# Tuning a nanobody against a pentapeptide repeat protein

The target is a pentapeptide repeat-containing protein from Eubacteriales.

Target sequence: MKMVELEIEKNIGSLLVIDDIQDFQSLIEELKTEGGEIEQKYITALIAENSDCSRVEGFDLIFDNCVFNRVLFEKSYFKNCYFKNCDFSNCDFSNSTFSNCKFQNVKGVGTDFSDSAFKNIWMKECLFRYAVFTSSLLNDCHLEMGDMAEAYFDNCKVKKLTFDNINLMRANFYKTPLKGIDLRTCQIEGIILSTEAKELNGAVVEMLQAAELAKILGVIIK

Starting nanobody, numbered sequentially along the chain: QVQLVESGGGLVQAGASLRLSCAASGSRSFLFFVVMGWYRQAPGKQRELVAAIGGVRSKKNYADSVKGRFTISRDRAKNMVYLQMNSLKPEDTAVYYCNFKFEFGDEEEESWGQGTQVTVSS

Folding the sequences together gives this model.
Amino acid sequence: MKMVELEIEKNIGSLLVIDDIQDFQSLIEELKTEGGEIEQKYITALIAENSDCSRVEGFDLIFDNCVFNRVLFEKSYFKNCYFKNCDFSNCDFSNSTFSNCKFQNVKGVGTDFSDSAFKNIWMKECLFRYAVFTSSLLNDCHLEMGDMAEAYFDNCKVKKLTFDNINLMRANFYKTPLKGIDLRTCQIEGIILSTEAKELNGAVVEMLQAAELAKILGVIIK
Amino acid sequence: QVQLVESGGGLVQAGASLRLSCAASGSRSFLFFVVMGWYRQAPGKQRELVAAIGGVRSKKNYADSVKGRFTISRDRAKNMVYLQMNSLKPEDTAVYYCNFKFEFGDEEEESWGQGTQVTVSS
Repeated sequence: MKMVELEIEKNIGSLLVIDDIQDFQSLIEELKTEGGEIEQKYITALIAENSDCSRVEGFDLIFDNCVFNRVLFEKSYFKNCYFKNCDFSNCDFSNSTFSNCKFQNVKGVGTDFSDSAFKNIWMKECLFRYAVFTSSLLNDCHLEMGDMAEAYFDNCKVKKLTFDNINLMRANFYKTPLKGIDLRTCQIEGIILSTEAKELNGAVVEMLQAAELAKILGVIIK
Repeated sequence: QVQLVESGGGLVQAGASLRLSCAASGSRSFLFFVVMGWYRQAPGKQRELVAAIGGVRSKKNYADSVKGRFTISRDRAKNMVYLQMNSLKPEDTAVYYCNFKFEFGDEEEESWGQGTQVTVSS
């Protein structure tokens, strides 16, 4: 499977590089004070924790090899952005909007994406164990070759969501309809659904997966 | 579900100003692609759009009858929308309703506030 190439990937050389955490923090503080957008930056090799980067409006950004832990990015907007080789574990991206964004080799253990919107999104080789997508909107999202075990996808609204070779063991899909979603390449043991399991209506599974899911309805398989 | 709470209505004389406020809360209320606005309904009339604000760059749209007199604005940090009403006329007398609408794929959700009365005396 070939990932889509974003326009910003074709023009990397024209991006202004930010590789100093103090420069990044100064930019964020300026934007919080005076307003405005961060545009056309190559943000790389930053290490930060416990910082407030909320309400960022970012356009045409690449984040490369950044390690952010417990950083606040809540209520932010990202369009045409590429996040690669980054660690956003325990970061707060809640109430944020991502449009036409790509995530490659991103670690987000326990990352909070709740109440967020995702439109035209590609994710490859991401580690999002325990990540929270609760109450999010997912439109035209393709996730492949990743680990989302015990992630929260409850109460989501979904249009065109694809999982390709994703570990979804014990992931929570309570009140998230899976109609039209093909799970045959995924690990789905222990996924959490509503009592009546109506989320499965129209989902595509293989035979052994169907047997595993029947346990949710109280079926005993010996 | 988004909840909307309006404030700022009241009785004023013609030529005066009022500022209406609408606080939005609840799941998905902070998303950038939503449209918020103010509608009004005078007795015996249909509810009509007064002003709307939406999108990332906060595109504003006004009814012809209020252009130049009313200004809509948004405070995204507080999830508030305001309607500054200047040079009020008796014809502006109505119940003003805050509206929240978003469209995402096939999903459309719309919420209304309870309404706040604006009365403009001559």

Every structure and every verdict on binding here is computed, not measured.

## 1. Phenylalanine 102 to serine

The first swap changes the nanobody's phenylalanine 102 to serine, removing a CDR3 ring that rests on target Leu137. The variant ranks lower than the starting design, which remains the running best. No reliable pose emerges, but a small polar side chain probably cannot cover the leucine as the ring does.

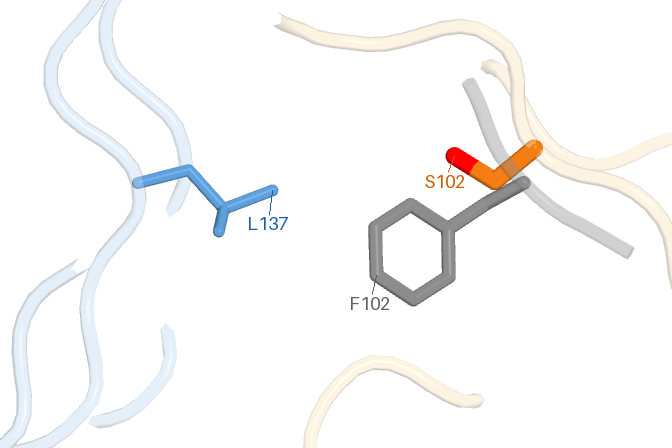
Phenylalanine 102 (gray) to serine (orange), with target Leu137 in blue. The close-ups each come from a single predicted structure, whose polar contacts are dashed; the text counts only contacts that most of the models share.

## 2. Phenylalanine 30 to leucine, phenylalanine 104 to tyrosine

In CDR1, Phe30 lies against target Lys75, while Phe104 in CDR3 spans target Ala117 to Lys119 and Leu137 to Asn139. Together the swaps rank lower and are dropped. The variant's placement is uncertain. Leucine may offer the lysine too little surface, or the new hydroxyl may fit poorly against the strands; this step cannot separate the two.

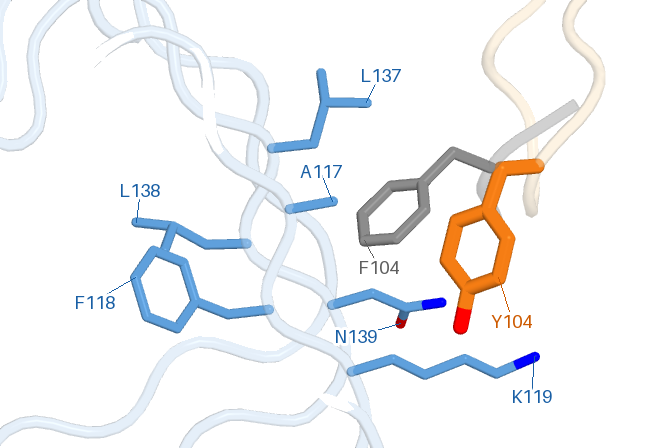
Phenylalanine 104 to tyrosine, overlaid on the earlier pose, with target Ala117, Lys119, Leu137 and Asn139.

## 3. Leucine 31 to arginine, arginine 57 to alanine

The binder's Leu31, in CDR1, sits on target Ser116, Ala117 and Leu137. Arg57, in CDR2, leans on target Phe59 and forms a salt bridge with Glu37. This pair ranks below the running best. There is no dependable pose to inspect, though putting charge on a largely nonpolar patch and deleting a salt bridge could each be costly.

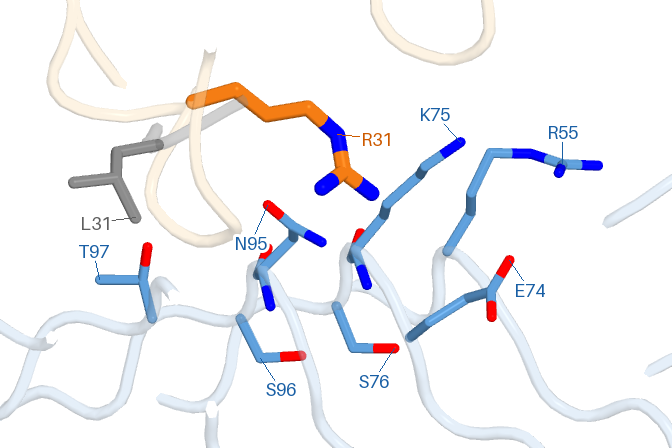
Leucine 31 to arginine, overlaid on the earlier pose, near target Lys75, Asn95 and Thr97.

## 4. Phenylalanine 32 to lysine

Phe32 of CDR1 nestles among target Glu57, Ser76, Tyr77 and Thr97, with a backbone hydrogen bond to the threonine. With lysine there, the design ranks lower, so the phenylalanine stays. The model cannot place this variant with confidence. Any attraction to target Glu57 apparently fails to repay the loss of aromatic packing.

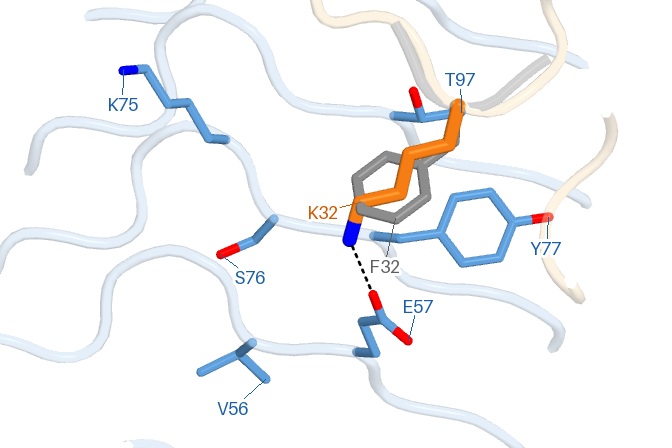
Phenylalanine 32 to lysine, with target Glu57, Ser76, Tyr77 and Thr97.

## 5. Phenylalanine 30 to tyrosine

This swap adds a hydroxyl to the CDR1 ring lying against target Lys75. It ranks higher and becomes the running best.

Tyr30 keeps the lysine contact and also reaches target Asn95. Binder Leu31 trades target Ser116 for Asn95, framework Arg76 gains a salt bridge with target Glu57, and binder Arg28 lets go of target Ser135 and Leu137. Tyrosine probably suits this polar loop region because it preserves a flat face for the lysine's carbon chain while adding a polar tip.

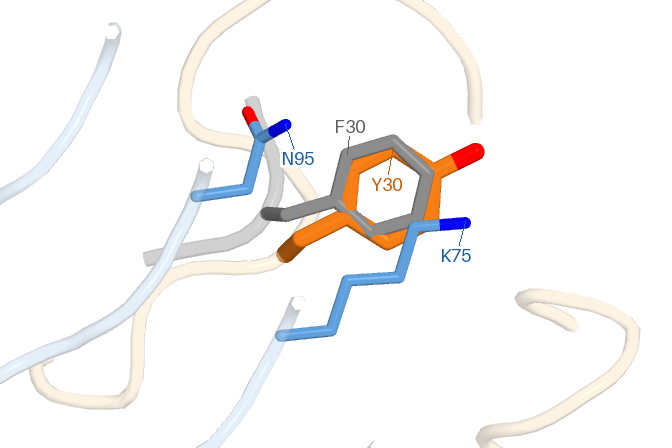
Phenylalanine 30 to tyrosine, beside target Lys75 and Asn95.

## 6. Phenylalanine 32 to tyrosine, glycine 105 to phenylalanine

The binder's Phe32 contacts target Glu57, Ser76, Tyr77 and Thr97, whereas Gly105 in CDR3 only grazes target Asn139. The combination ranks higher, and both swaps join Tyr30 in the running best.

Tyr32 retains the old contacts and adds a hydrogen bond to target Glu57. Phe105 spreads over target Leu138, Asn139 and Lys157 to Lys159, covering strand surface that glycine cannot reach, although neighbouring binder residues Phe104 and Glu107 give up some packing. Either gain could explain the result, and neither swap is tested alone.

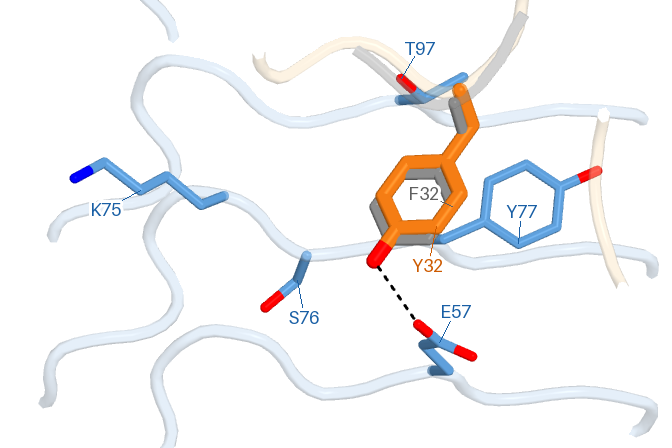
Phenylalanine 32 to tyrosine, among target Glu57, Ser76, Tyr77 and Thr97.

## 7. Phenylalanine 33 to threonine

In the running best, Phe33 of CDR1 lies across target Thr97 and Lys119. Threonine ranks lower and is not kept. It only brushes target Thr97, and binder Tyr32 loses its packing on that residue too. Despite new contacts elsewhere, the shorter side chain seems unable to bridge the neighbouring strands.

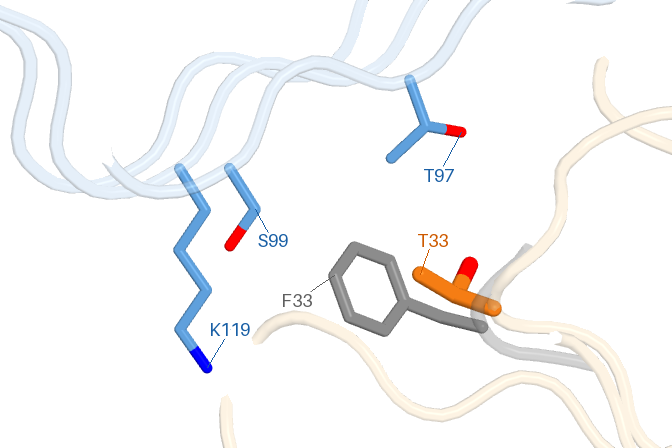
Phenylalanine 33 to threonine, with target Thr97, Ser99 and Lys119.

## 8. Tyrosine 30 to arginine

Here arginine replaces the binder's Tyr30, whose ring rests on target Lys75. The design ranks far lower, and no trustworthy pose is found. The likely trouble is a positive charge set beside the lysine, compounded by loss of the ring.

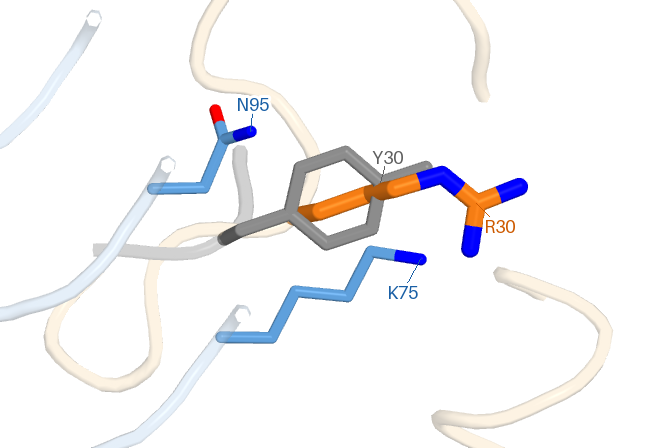
Tyrosine 30 to arginine, beside target Lys75 and Asn95.

## 9. Leucine 31 to isoleucine

This step moves a branch point in the binder's Leu31, which touches target Ser116 and Ala117. The result ranks lower, so leucine stays. Ile31 holds only the alanine, and binder Phe105 slips off target Val158, even as CDR3 gains polar contacts. Since the isomers are similarly hydrophobic, shape probably matters: branching next to the backbone may fit this spot less well.

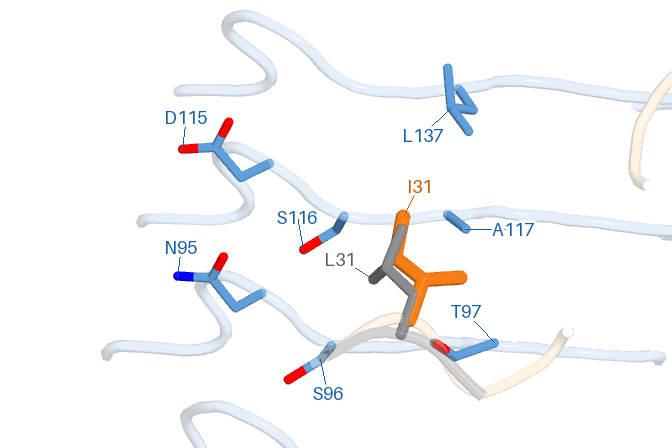
Leucine 31 to isoleucine, near target Asn95, Ser116, Ala117 and Leu137.

## 10. Serine 27 to leucine

Ser27, early in CDR1, makes only glancing contact with target Asn95 and Asp115. Leucine sends the design far lower in the ranking. It finds no lasting partner, and although binder Ser29 picks up contacts, Tyr30 leaves target Lys75 and Leu31 leaves target Ser116 and Ala117. A bulky hydrophobe at this polar edge appears to disturb how the rest of the loop sits.

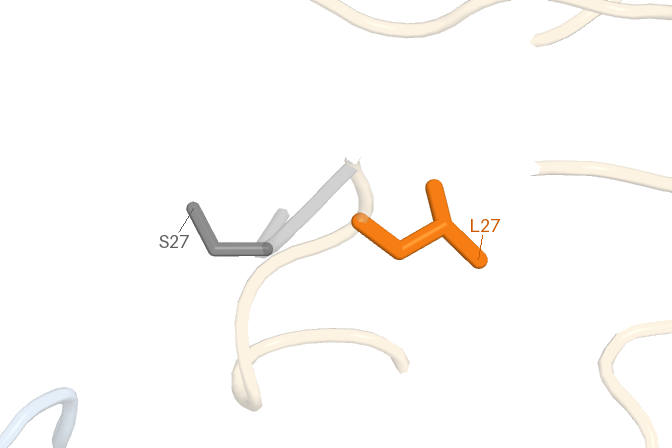
Serine 27 to leucine, with the old binder overlaid on the new pose and no target residue close enough to draw.

## 11. Serine 27 to arginine, leucine 31 to tyrosine

Both swaps fall in CDR1, where Ser27 skims target Asn95 and Asp115 and Leu31 covers target Ser116 and Ala117. The variant ranks far lower than the running best.

Arg27 forms a salt bridge with target Asp115 and a hydrogen bond to the Ser135 backbone. Tyr31 hydrogen-bonds to the target's Asp115 backbone and touches Leu137. These attractive contacts do not explain the drop. Losing leucine's fit may contribute, but the blame cannot be assigned to either swap.

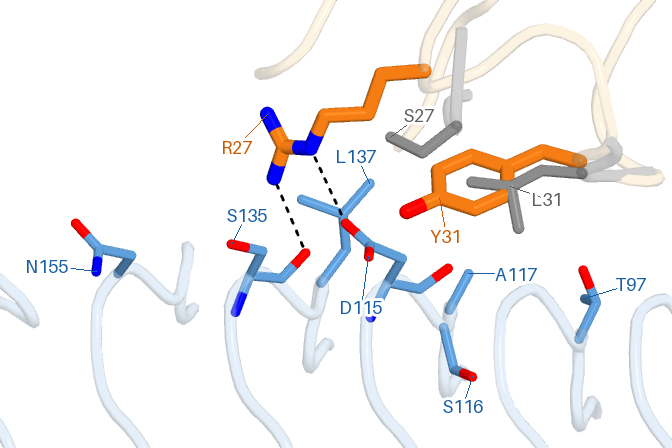
Serine 27 to arginine and leucine 31 to tyrosine, with target Asp115, Ser135 and Leu137.

## 12. Leucine 31 to phenylalanine, phenylalanine 105 to proline

On the binder, Leu31 meets target Ser116 and Ala117, and Phe105 covers target Leu138, Asn139 and Lys157 to Lys159. Ranking far lower, the pair is discarded. The pose is too uncertain to read. A ring may be too bulky at position 31, while proline removes a broad contact surface and constrains the CDR3 backbone.

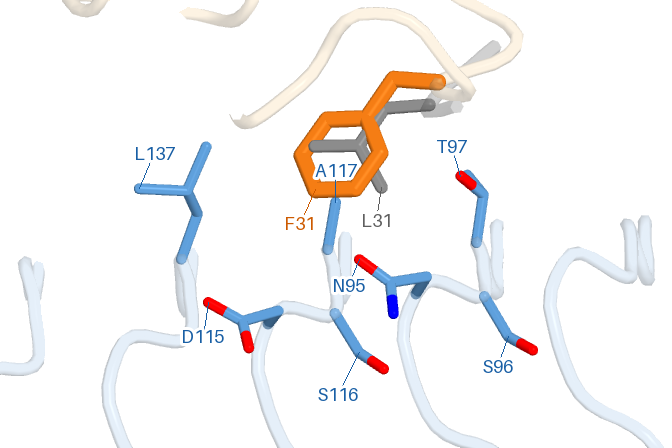
Leucine 31 to phenylalanine, near target Ser116, Ala117 and Leu137.

## 13. Valine 34 to aspartate

Val34 follows the aromatic residues of CDR1 and has no persistent contact with the target. The aspartate variant ranks higher and takes over as the running best. Asp34 makes no stable contact either, and the salt bridge from binder Arg76 to target Glu57 disappears. The contacts do not account for the gain; an effect on loop conformation is only a guess.

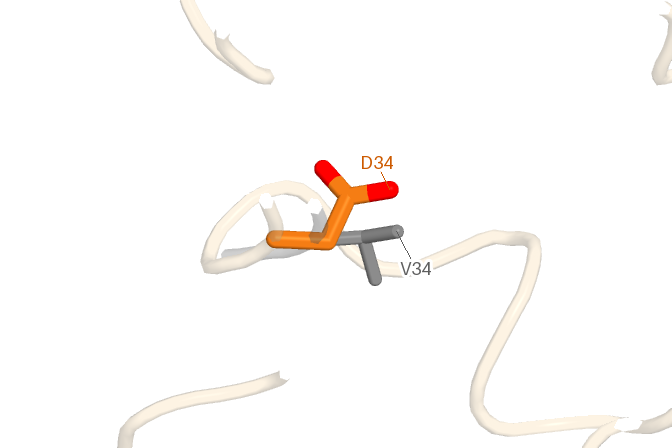
Valine 34 to aspartate, with no target residue near enough to show.

## 14. Tyrosine 32 to aspartate

The binder's Tyr32 sits against target Glu57, Tyr77 and Thr97, hydrogen-bonding to the glutamate and, through the backbone, to the threonine. With aspartate, the design ranks far lower, leaving the running best unchanged.

The nanobody shifts. Asp32 hydrogen-bonds to target Tyr77 and Ser99 and pairs with Lys79, while binder Tyr30 loses target Lys75. Repulsion from target Glu57 may drive the move, but since lysine also ranks lower here, the missing ring is the likelier common cause.

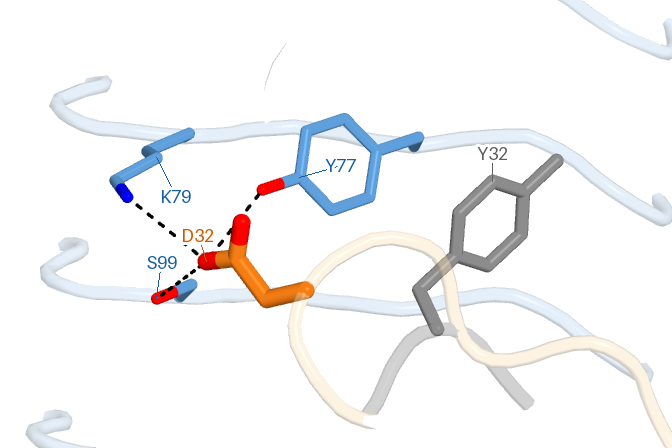
Tyrosine 32 to aspartate, with the old binder overlaid on the new pose, beside target Tyr77, Lys79 and Ser99.

## What the predictions favor

The overall best is the design from step 13, carrying Tyr30, Tyr32, Asp34 and Phe105. It ranks far higher than the start, and its interface is predicted with moderate confidence.

Final sequence: QVQLVESGGGLVQAGASLRLSCAASGSRSYLYFDVMGWYRQAPGKQRELVAAIGGVRSKKNYADSVKGRFTISRDRAKNMVYLQMNSLKPEDTAVYYCNFKFEFFDEEEESWGQGTQVTVSS

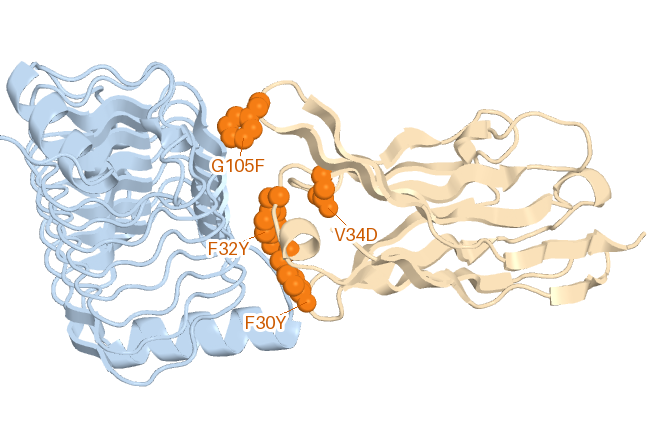
The final complex, with the target pale blue, the binder pale orange and the changed side chains as orange spheres.

The predictions favor a binder that lays aromatic side chains across the target's strands and adjoining loops. In CDR1, that means tyrosine at 30 against target Lys75 and Asn95, a ring at 32 beside target Tyr77 and Glu57, and phenylalanine at 33 over target Thr97 and Lys119. Leucine is the preferred shape among those tried at 31, and small, polar serine fares best at 27. Aspartate is favored over valine at 34, for reasons that remain unclear.

In CDR3, the favored design puts phenylalanines at 102, 104 and 105 around target Leu137, though only 102 is tested alone. Its salt bridges flank this core, linking binder Arg57 to target Glu37 and Glu39, and binder Asp106 to target Lys159.

The predictions disfavor replacing the rings at 30 or 32 with charged residues, shrinking those at 33 or 102, and adding hydrophobic bulk at 27. New hydrogen bonds and salt bridges appear to be a poor trade when they come at the expense of CDR1 packing.